The target is selenoprotein W, with this sequence: MGLQIHVVFCGSCGYKSKFLQLKKSLEVEFPGELEITGEGTQTRSGKFEVVTKDGKVLHSKENGEGFVDNDKLQKIVAWIQAALRK

The starting antibody Fv, numbered sequentially along each chain, is: VH: EVQLVESGGGLVQPGGSLRLSCAASGFTINKFFINWVRQAPGKGLEWVGEITDDGDDATTHYAESVKGRFTISRDDSKNSLYLQMNSLKTEDTAVYYCARLGPPIKGAPNPDEYKAPWGQGTTVTVSS VL: DIVMTQTPLSLSVTPGQPASISCKSSQSLVDDDGDSYLNWVLQKPGQSPQRLIYEASKRDSGVPDRFSGSGSGTDFTLKISRVEAEDVGVYYCMQLFTLITFGQGTKLEIK

In silico complex, binder last:
């Protein structure tokens, strides 16, 4: 069972493509080591929230971090690398 | 200071077309939901449509009364948003505002993300 | 579409007296996290609209504390504890739960 990551994103805002892009990037970096799921809200939530099963927040758009750009992706990757070593 | 400034209003005949502009200053327009809202003479506010903050893949939504006739677009290099209005009707006569009517504000650390600027409006008159 | 209904549509208030404006939505504006998708907007005479209250009860920057918003679900209220001359204008409630809809507006005047 791999490291579980869940993404809550605003479905009505069109953020599904951003979720799919993040999922692909992480699966390429960590093949076979992650379980990545997503949930699109039906309300106009503006969310893009990346969390682990244990509740660790890896990225929060509603907390002002915007979408996951390259710099934010590298921070998520670094955290996952550290988590998988332990 | 964050600002939105509308332009391009004028007099146009029914069936005609007009393009409105909304220029943003003090913030990057593609990082926020931007909305068009109109107000007919002596009437209340009516939402027209929005464009989301999803960069190149931004999503647009429209009020049923304008769907198929109005199109919102954005030029990120000019930090500007446009409302293309086609097949205009007399009931489209209004002052048109652009505004940040974004999703609920939650935990954002940047004070600029709490701001909700409205432009000063531009007047469109559709008359024969 | 979510219908927003305001009452009253017009108020005439003596300075220093309270005012209360009701806004009802055709469906709940509260999500599973308990967050309210309801804003209040003020349009002063000759001016553009400006946001006054967000998330039903939170005052925007620079809004005096005599303004308070309350309510949940489908029933929301804007109160002004002591009306001042600068408070004249039209008050709109606005939902942003699905798309965006405004109430009809409530015109506040000073006697």
């Amino acid at each position: 069972m791999g490291l579980q990551i869940h993404v809550v994103f605003c479905g009505s805002c069109g953020y599904k493509s951003k979720f799919l892009q993040l999922k692909k990037s992480l699966e390429v970096e960590f093949p076979g080591e992650l379980e990545i799921t997503g949930e699109g809200t039906q309300t106009r939530s503006g969310k893009f929230e990346v969390v682990t099963k244990d509740g660790k927040v890896l990225h929060s758009k509603e907390n002002g971090e915007g979408f996951v750009d390259n710099d934010k992706l590298q921070k998520i990757v670094a955290w996952i690398q550290a988590a998988l070593r332990k | 200071e964050v600002q939105l400034v509308e332009s391009g209003g004028g007099l146009v005949q029914p069936g005609g077309s007009l393009r409105l502009s909304c220029a943003a200053s003090g913030f990057t327009i593609n990082k926020f939901f931007i909305n068009w809202v109109r107000q007919a003479p002596g009437k209340g506010l009516e939402w027209v449509g929005e464009i989301t903050d999803d960069g190149d893949d931004a999503t647009t939504h429209y009020a049923e009364s304008v769907k198929g006739r109005f199109t919102i677009s954005r030029d990120d290099s000019k930090n500007s948003l446009y409302l293309q209005m086609n097949s205009l009707k007399t009931e489209d006569t209004a002052v048109y505002y652009c505004a940040r009517l974004g999703p609920p504000i939650k935990g954002a650390p940047n004070p600029d993300e709490y701001k909700a600027p409205w432009g000063q409006g531009t007047t469109v008159t559709v008359s024969s | 579409d979510i219908v927003m209904t305001q009452t009253p549509l017009s108020l005439s208030v003596t300075p220093g007296q309270p005012a209360s404006i009701s806004c009802k939505s055709s469906q709940s504006l509260v999500d599973d996290d308990g967050d309210s998708y309801l804003n209040w907007v003020l349009q002063k005479p000759g001016q553009s609209p400006q946001r006054l209250i967000y998330e039903a009860s939170k005052r925007d920057s620079g809004v005096p504390d005599r303004f308070s918003g309350s309510g949940s679900g489908t029933d929301f209220t804007l109160k002004i504890s002591r009306v001042e001359a600068e408070d004249v204008g039209v008050y709109y409630c606005m939902q942003l739960f699905t798309l965006i809809t405004f109430g009809q507006g409530t015109k506040l005047e000073i006697k």

All structures and outcomes here are computed predictions, and none has been checked at the bench.

## Round 1: VH 33

Mutating VH phenylalanine 33 to methionine is predicted to destabilize the complex severely, so the starting design remains the incumbent. In CDR-H1, Phe33 rests against the target's Cys13, Tyr15 and Arg44, whereas the methionine variant has no reliable placement on the target. A flexible thioether probably cannot replace the broad, rigid ring that these residues share.

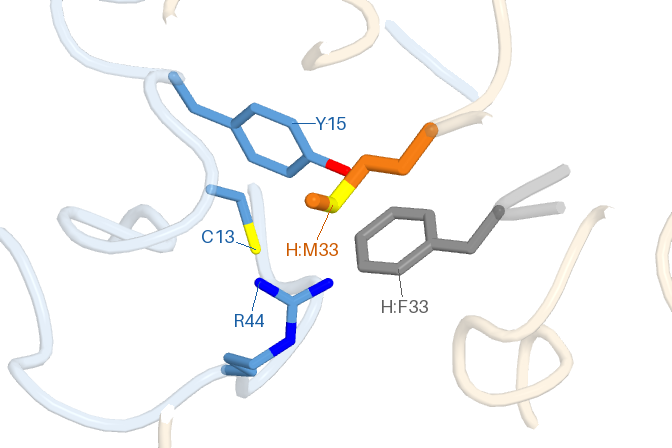
VH phenylalanine 33 (gray) to methionine (orange), with target Cys13, Tyr15 and Arg44 in blue. Throughout, dashed lines are the polar contacts of just the one model drawn; the text goes by what most predictions agree on, which may be fewer bonds.

## Round 2: VH 57 and 101

With VH aspartate 57 to tyrosine and VH leucine 101 to valine, predicted binding is weaker, and the incumbent stays. Asp57 only grazes target Ser17, while the Leu101 backbone in CDR-H3 hydrogen bonds to target Arg44. Neither replacement keeps a steady contact.

VH Asp54 gains packing against target Phe67, but VH Thr52 and Lys106 lose theirs against target Cys13 and Glu62, and VH His61 loses its hydrogen bond to target Ser12. Beta-branched valine may shift the loop backbone, although the tyrosine could also be responsible.

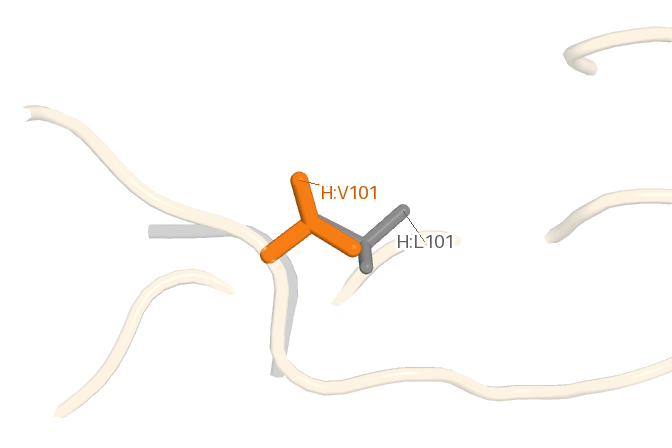
VH leucine 101 to valine, with no target residue near enough to draw.

## Round 3: VH 50 and VL 97

Combining VH glutamate 50 to isoleucine with VL phenylalanine 97 to tyrosine gives a far poorer predicted binder, which is dropped. Glu50 forms a salt bridge with target Arg44. Phe97 lies against target Thr43 and shares a main-chain hydrogen bond with Arg44. The variant has no convincing binding mode, plausibly because isoleucine deprives the arginine of a countercharge, though this round cannot separate the mutations.

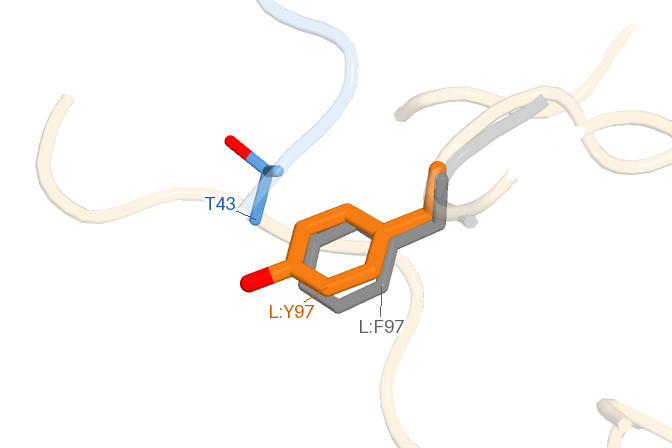
VL phenylalanine 97 to tyrosine beside target Thr43, overlaid on the incumbent's pose.

## Round 4: VH 53 and 59

VH aspartate 53 to leucine plus VH threonine 59 to tryptophan is predicted to diminish binding sharply, and neither is kept. Both CDR-H2 residues make polar contacts with the target: Asp53 hydrogen bonds to Tyr15 and pairs with Lys61, and Thr59 hydrogen bonds to the Cys13 backbone. The variant cannot be placed with confidence. Leucine lacks the carboxylate, and tryptophan may be too bulky so near the target's main chain.

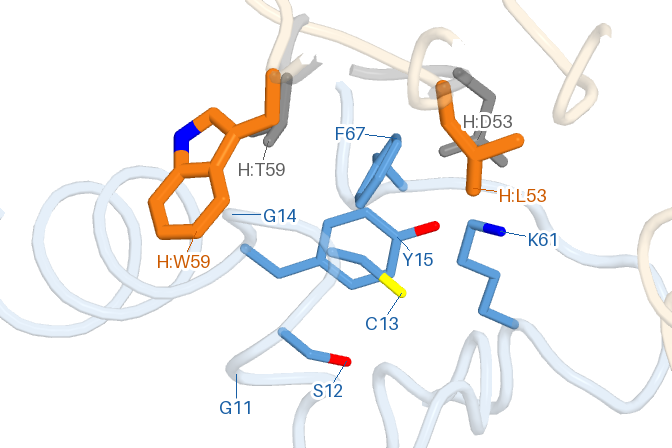
VH aspartate 53 to leucine and threonine 59 to tryptophan, overlaid on the incumbent's pose near target Cys13, Tyr15, Lys61 and Phe67.

## Round 5: VH 52 and 57

After VH threonine 52 to serine and VH aspartate 57 to phenylalanine, predicted binding is much weaker, so the incumbent stands. Thr52 packs against target Cys13 and hydrogen bonds to its backbone. Ser52 hardly reaches it, and Phe57 finds no lasting partner.

VH Thr59, His61 and Leu101 also lose their hydrogen bonds to the target. A new salt bridge from VH Asp56 to target Lys18 and a main-chain bond from VH Lys106 to target Glu62 do not compensate. The threonine methyl may help seat CDR-H2, but its effect is not isolated.

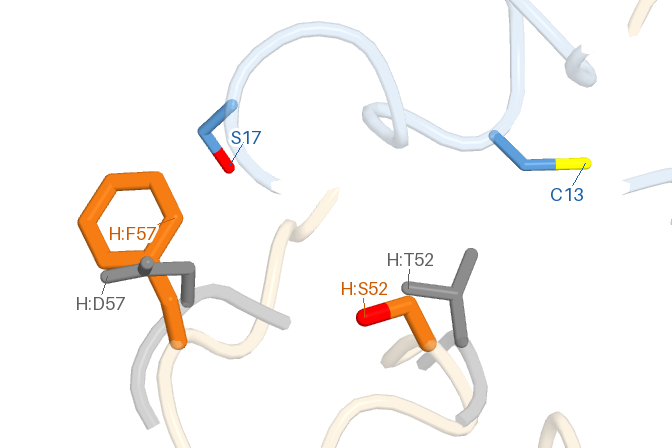
VH threonine 52 to serine and aspartate 57 to phenylalanine, with target Cys13 and Ser17.

## Round 6: VH 101 and VL 99

Together, VH leucine 101 to arginine and VL leucine 99 to tyrosine are predicted to destabilize the complex greatly, and both are discarded. Leu101 binds target Arg44 through its backbone, and Leu99 brushes the same residue. No dependable pose emerges for the variant. Charge repulsion between the arginines is a reasonable guess, and the tyrosine may add crowding.

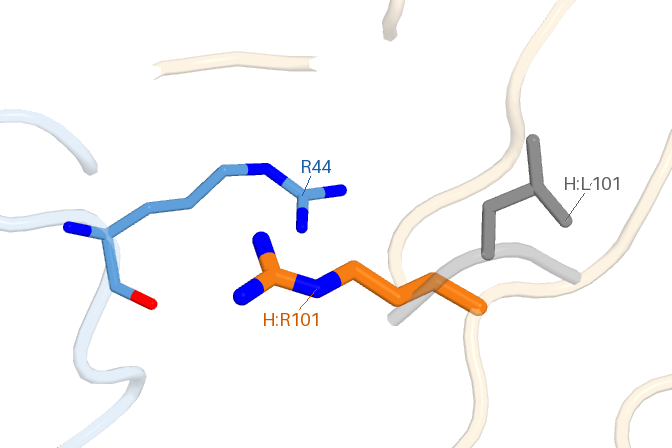
VH leucine 101 to arginine near target Arg44, overlaid on the incumbent's pose.

## Round 7: VH 57 and 106

The variant carrying VH aspartate 57 to asparagine and VH lysine 106 to histidine is a much poorer predicted binder and is set aside. Asp57 is peripheral, while Lys106 in CDR-H3 lies along target Glu62. A shorter, mostly neutral histidine may suit that acidic neighbor less well, but without a trustworthy pose the contacts do not explain so large a loss.

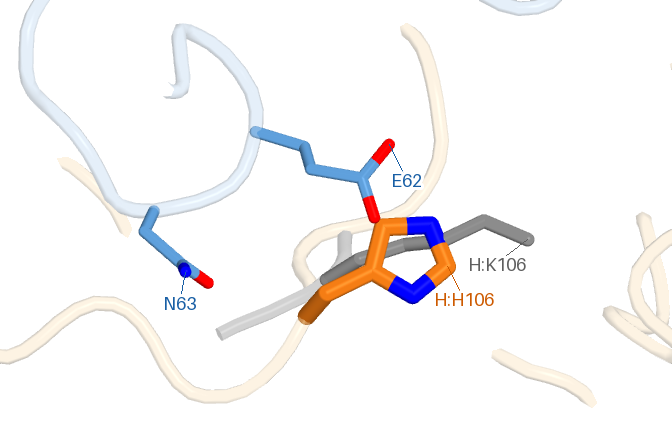
VH lysine 106 to histidine, with target Glu62 and Asn63.

## Round 8: VL 33 and 96

Changing VL aspartate 33 to leucine and VL leucine 96 to tyrosine makes predicted binding far weaker, leaving the incumbent in place. Asp33 in CDR-L1 forms a salt bridge with target Lys47, and Leu96 in CDR-L3 just reaches target Arg44. The variant's position is uncertain. Loss of the ion pair, a large ring beside the arginine, or both could account for the result.

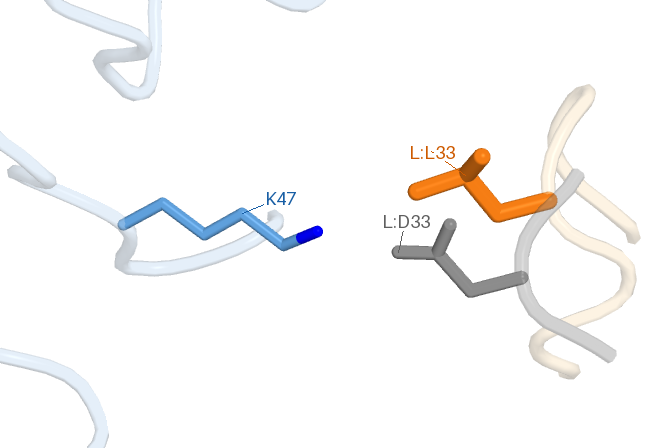
VL aspartate 33 to leucine, with target Lys47.

## Round 9: VH 106 and VL 100

Pairing VH lysine 106 to histidine with VL isoleucine 100 to histidine is predicted to diminish binding heavily, so neither carries forward. The original side chains pack against target Glu62 and Arg44, respectively, and the variant finds no well-defined fit. His106 has now appeared in two large losses, which casts suspicion on it, although each time it has a companion mutation.

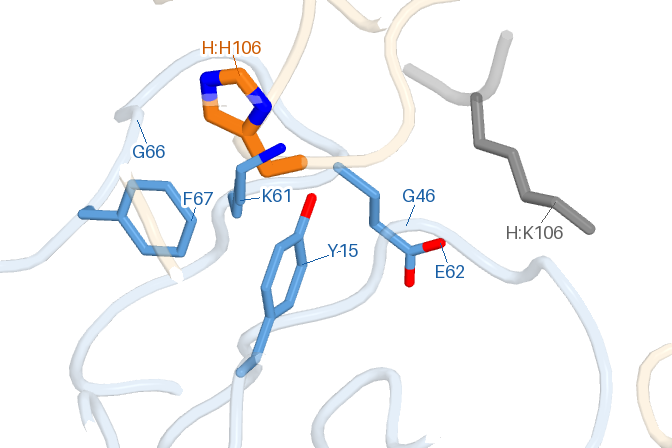
VH lysine 106 to histidine, overlaid on the incumbent's pose near target Tyr15, Lys61, Glu62 and Phe67.

## Round 10: VH 35 and 101

VH asparagine 35 to arginine with VH leucine 101 to histidine yields a far poorer predicted binder, and the incumbent holds. Asn35 lightly touches target Arg44, to which the Leu101 backbone is bonded. The variant has no credible pose. Arg35 probably brings bulk and like charge too near Arg44, and His101 may disturb the loop.

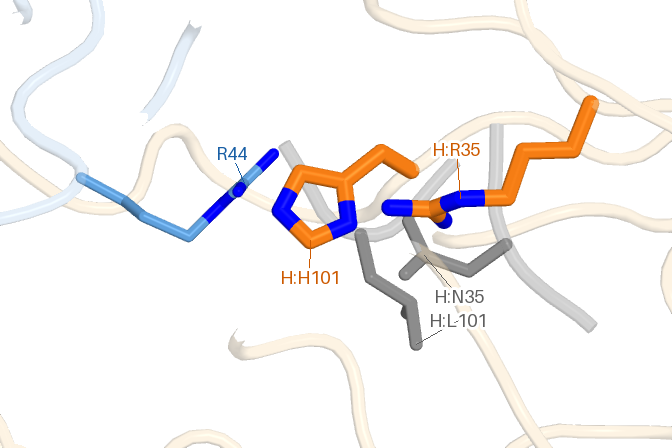
VH asparagine 35 to arginine and leucine 101 to histidine, with target Arg44.

## Round 11: VL 97

On its own, VL phenylalanine 97 to tyrosine is predicted to stabilize the complex, and this variant becomes the incumbent. Tyr97 preserves both the packing against target Thr43 and the main-chain bond to Arg44. Elsewhere, VH Lys106 gains a main-chain bond to target Glu62.

The added hydroxyl has no evident target partner, so the local contacts do not explain the gain. The result does suggest that VH glutamate 50 to isoleucine is the damaging mutation in round 3.

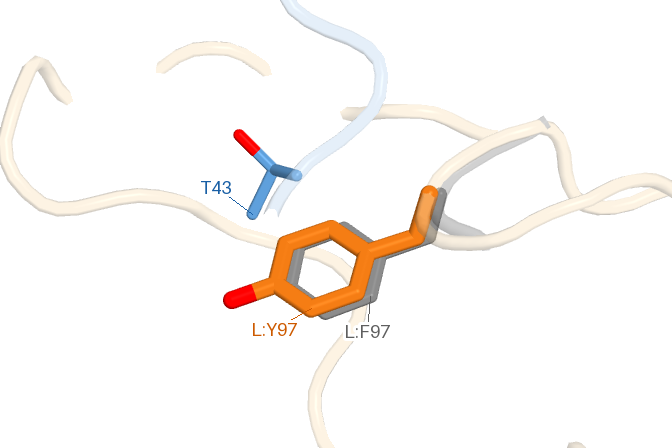
VL phenylalanine 97 to tyrosine, with target Thr43.

## Round 12: VH 108 and VL 96

With VH alanine 108 to serine and VL leucine 96 to glutamate added, predicted binding is stronger, and both join the incumbent. Where Leu96 scarcely meets target Arg44, Glu96 packs against it and forms a salt bridge. Ala108 skims target Asn63, and Ser108 only skims Glu62, Asn63 and Gly64. The new ion pair is the likelier explanation, though neither mutation is tested alone.

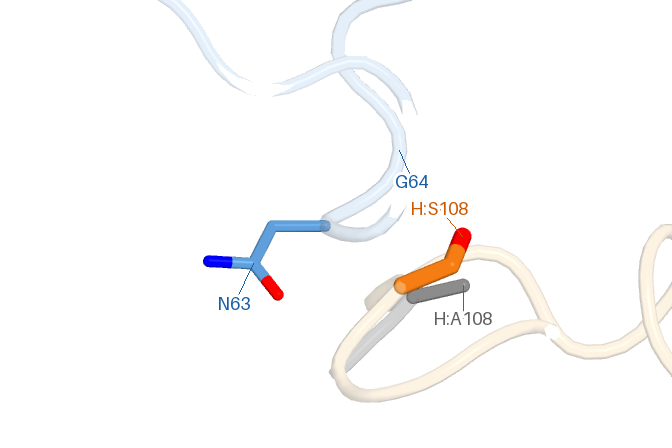
VH alanine 108 to serine, with target Asn63 and Gly64.

## Round 13: VH 57 and 106

VH aspartate 57 to serine and VH lysine 106 to arginine leave predicted binding essentially unchanged, so the incumbent is retained. By now Lys106 engages target Glu62 through packing, a main-chain bond and a salt bridge. Arg106 keeps the last two. Ser57 has no steady contact, and VH Asp54 stops packing against target Lys18. Set beside the histidine variants, this suggests that a long, positive side chain suits position 106.

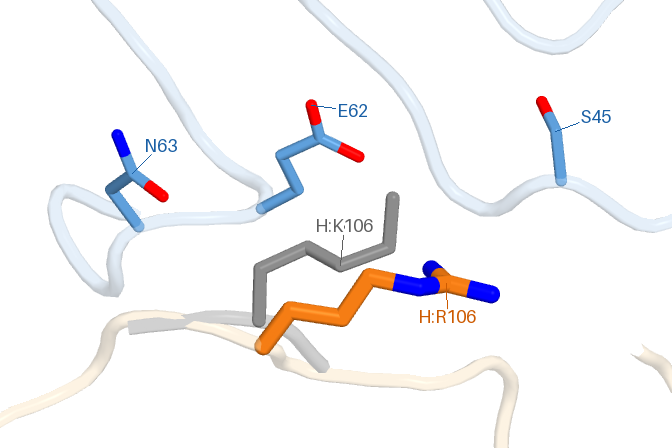
VH lysine 106 to arginine, with target Ser45, Glu62 and Asn63.

## Round 14: VH 35 and 112

Introducing VH asparagine 35 to aspartate and VH aspartate 112 to glutamate is predicted to boost binding, giving a new incumbent. Asp35 turns a marginal contact with target Arg44 into a salt bridge, while position 112 has no steady target contact before or after.

The hydrogen bond from VH Thr52 to target Cys13, seen at the start, is regained, and VH Asp53 adds packing against target Tyr15. VH Pro104 takes over packing against target Ser45 as VH Pro103 releases Ser45 and Gly46. Adding negative charge without bulk beside Arg44 probably helps, consistent with round 10, but an indirect contribution from Glu112 remains possible.

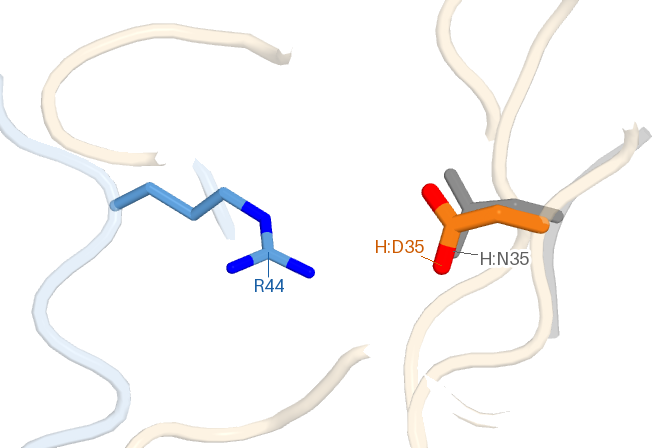
VH asparagine 35 to aspartate, with target Arg44.

## Round 15: VH 113

Shortening VH glutamate 113 to aspartate makes no appreciable difference to predicted binding and is not adopted. Either residue only grazes target Gly64, so this CDR-H3 position seems indifferent to the length of its acid.

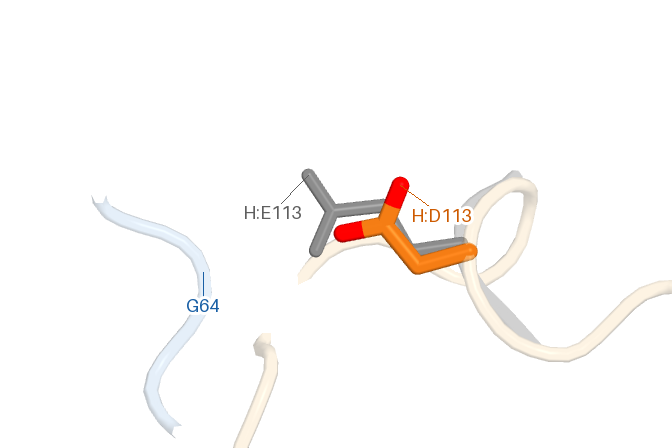
VH glutamate 113 to aspartate, with target Gly64.

## What the predictions favor

The round 14 incumbent is the best design overall and a far better predicted binder than the start. It carries VH Asp35, Ser108 and Glu112 with VL Glu96 and Tyr97: VH: EVQLVESGGGLVQPGGSLRLSCAASGFTINKFFIDWVRQAPGKGLEWVGEITDDGDDATTHYAESVKGRFTISRDDSKNSLYLQMNSLKTEDTAVYYCARLGPPIKGSPNPEEYKAPWGQGTTVTVSS VL: DIVMTQTPLSLSVTPGQPASISCKSSQSLVDDDGDSYLNWVLQKPGQSPQRLIYEASKRDSGVPDRFSGSGSGTDFTLKISRVEAEDVGVYYCMQEYTLITFGQGTKLEIK

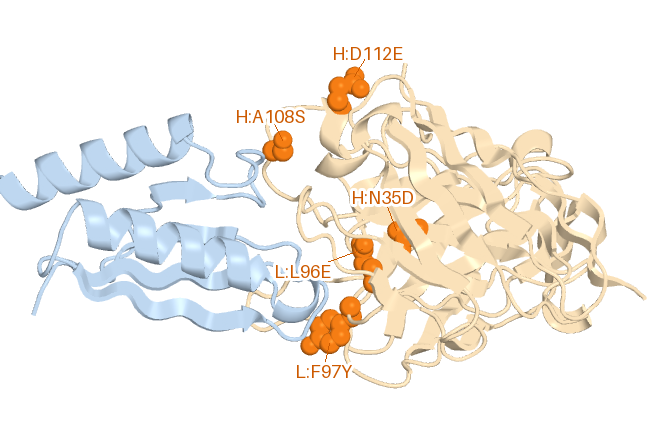
The final complex, with the target in pale blue, the binder in pale orange and the mutated side chains as orange spheres.

Above all, the predictions favor an acidic pocket for target Arg44. VH Asp35, VH Glu50 and VL Glu96 supply the charge, VH Phe33 and VL Ile100 provide aromatic and aliphatic walls, and the backbones of VH Leu101 and VL Tyr97 add hydrogen bonds. At VL 97, tyrosine is preferred to phenylalanine.

Around that pocket, they favor keeping the polar VH Thr52, Thr59 and His61 against the backbone of target Ser12 and Cys13. Complementary charges complete the interface: VH Asp53 for target Lys61, VL Asp31 and Asp33 for target Lys47, and lysine or arginine at VH 106 for target Glu62.

The predictions disfavor replacing the VH Phe33 ring with methionine. On the less certain evidence of paired mutations, they also argue against swapping salt-bridging acids for hydrophobic residues, altering VH Thr52, Thr59 or Leu101, putting histidine at VH 106, and bringing positive charge or extra rings close to target Arg44.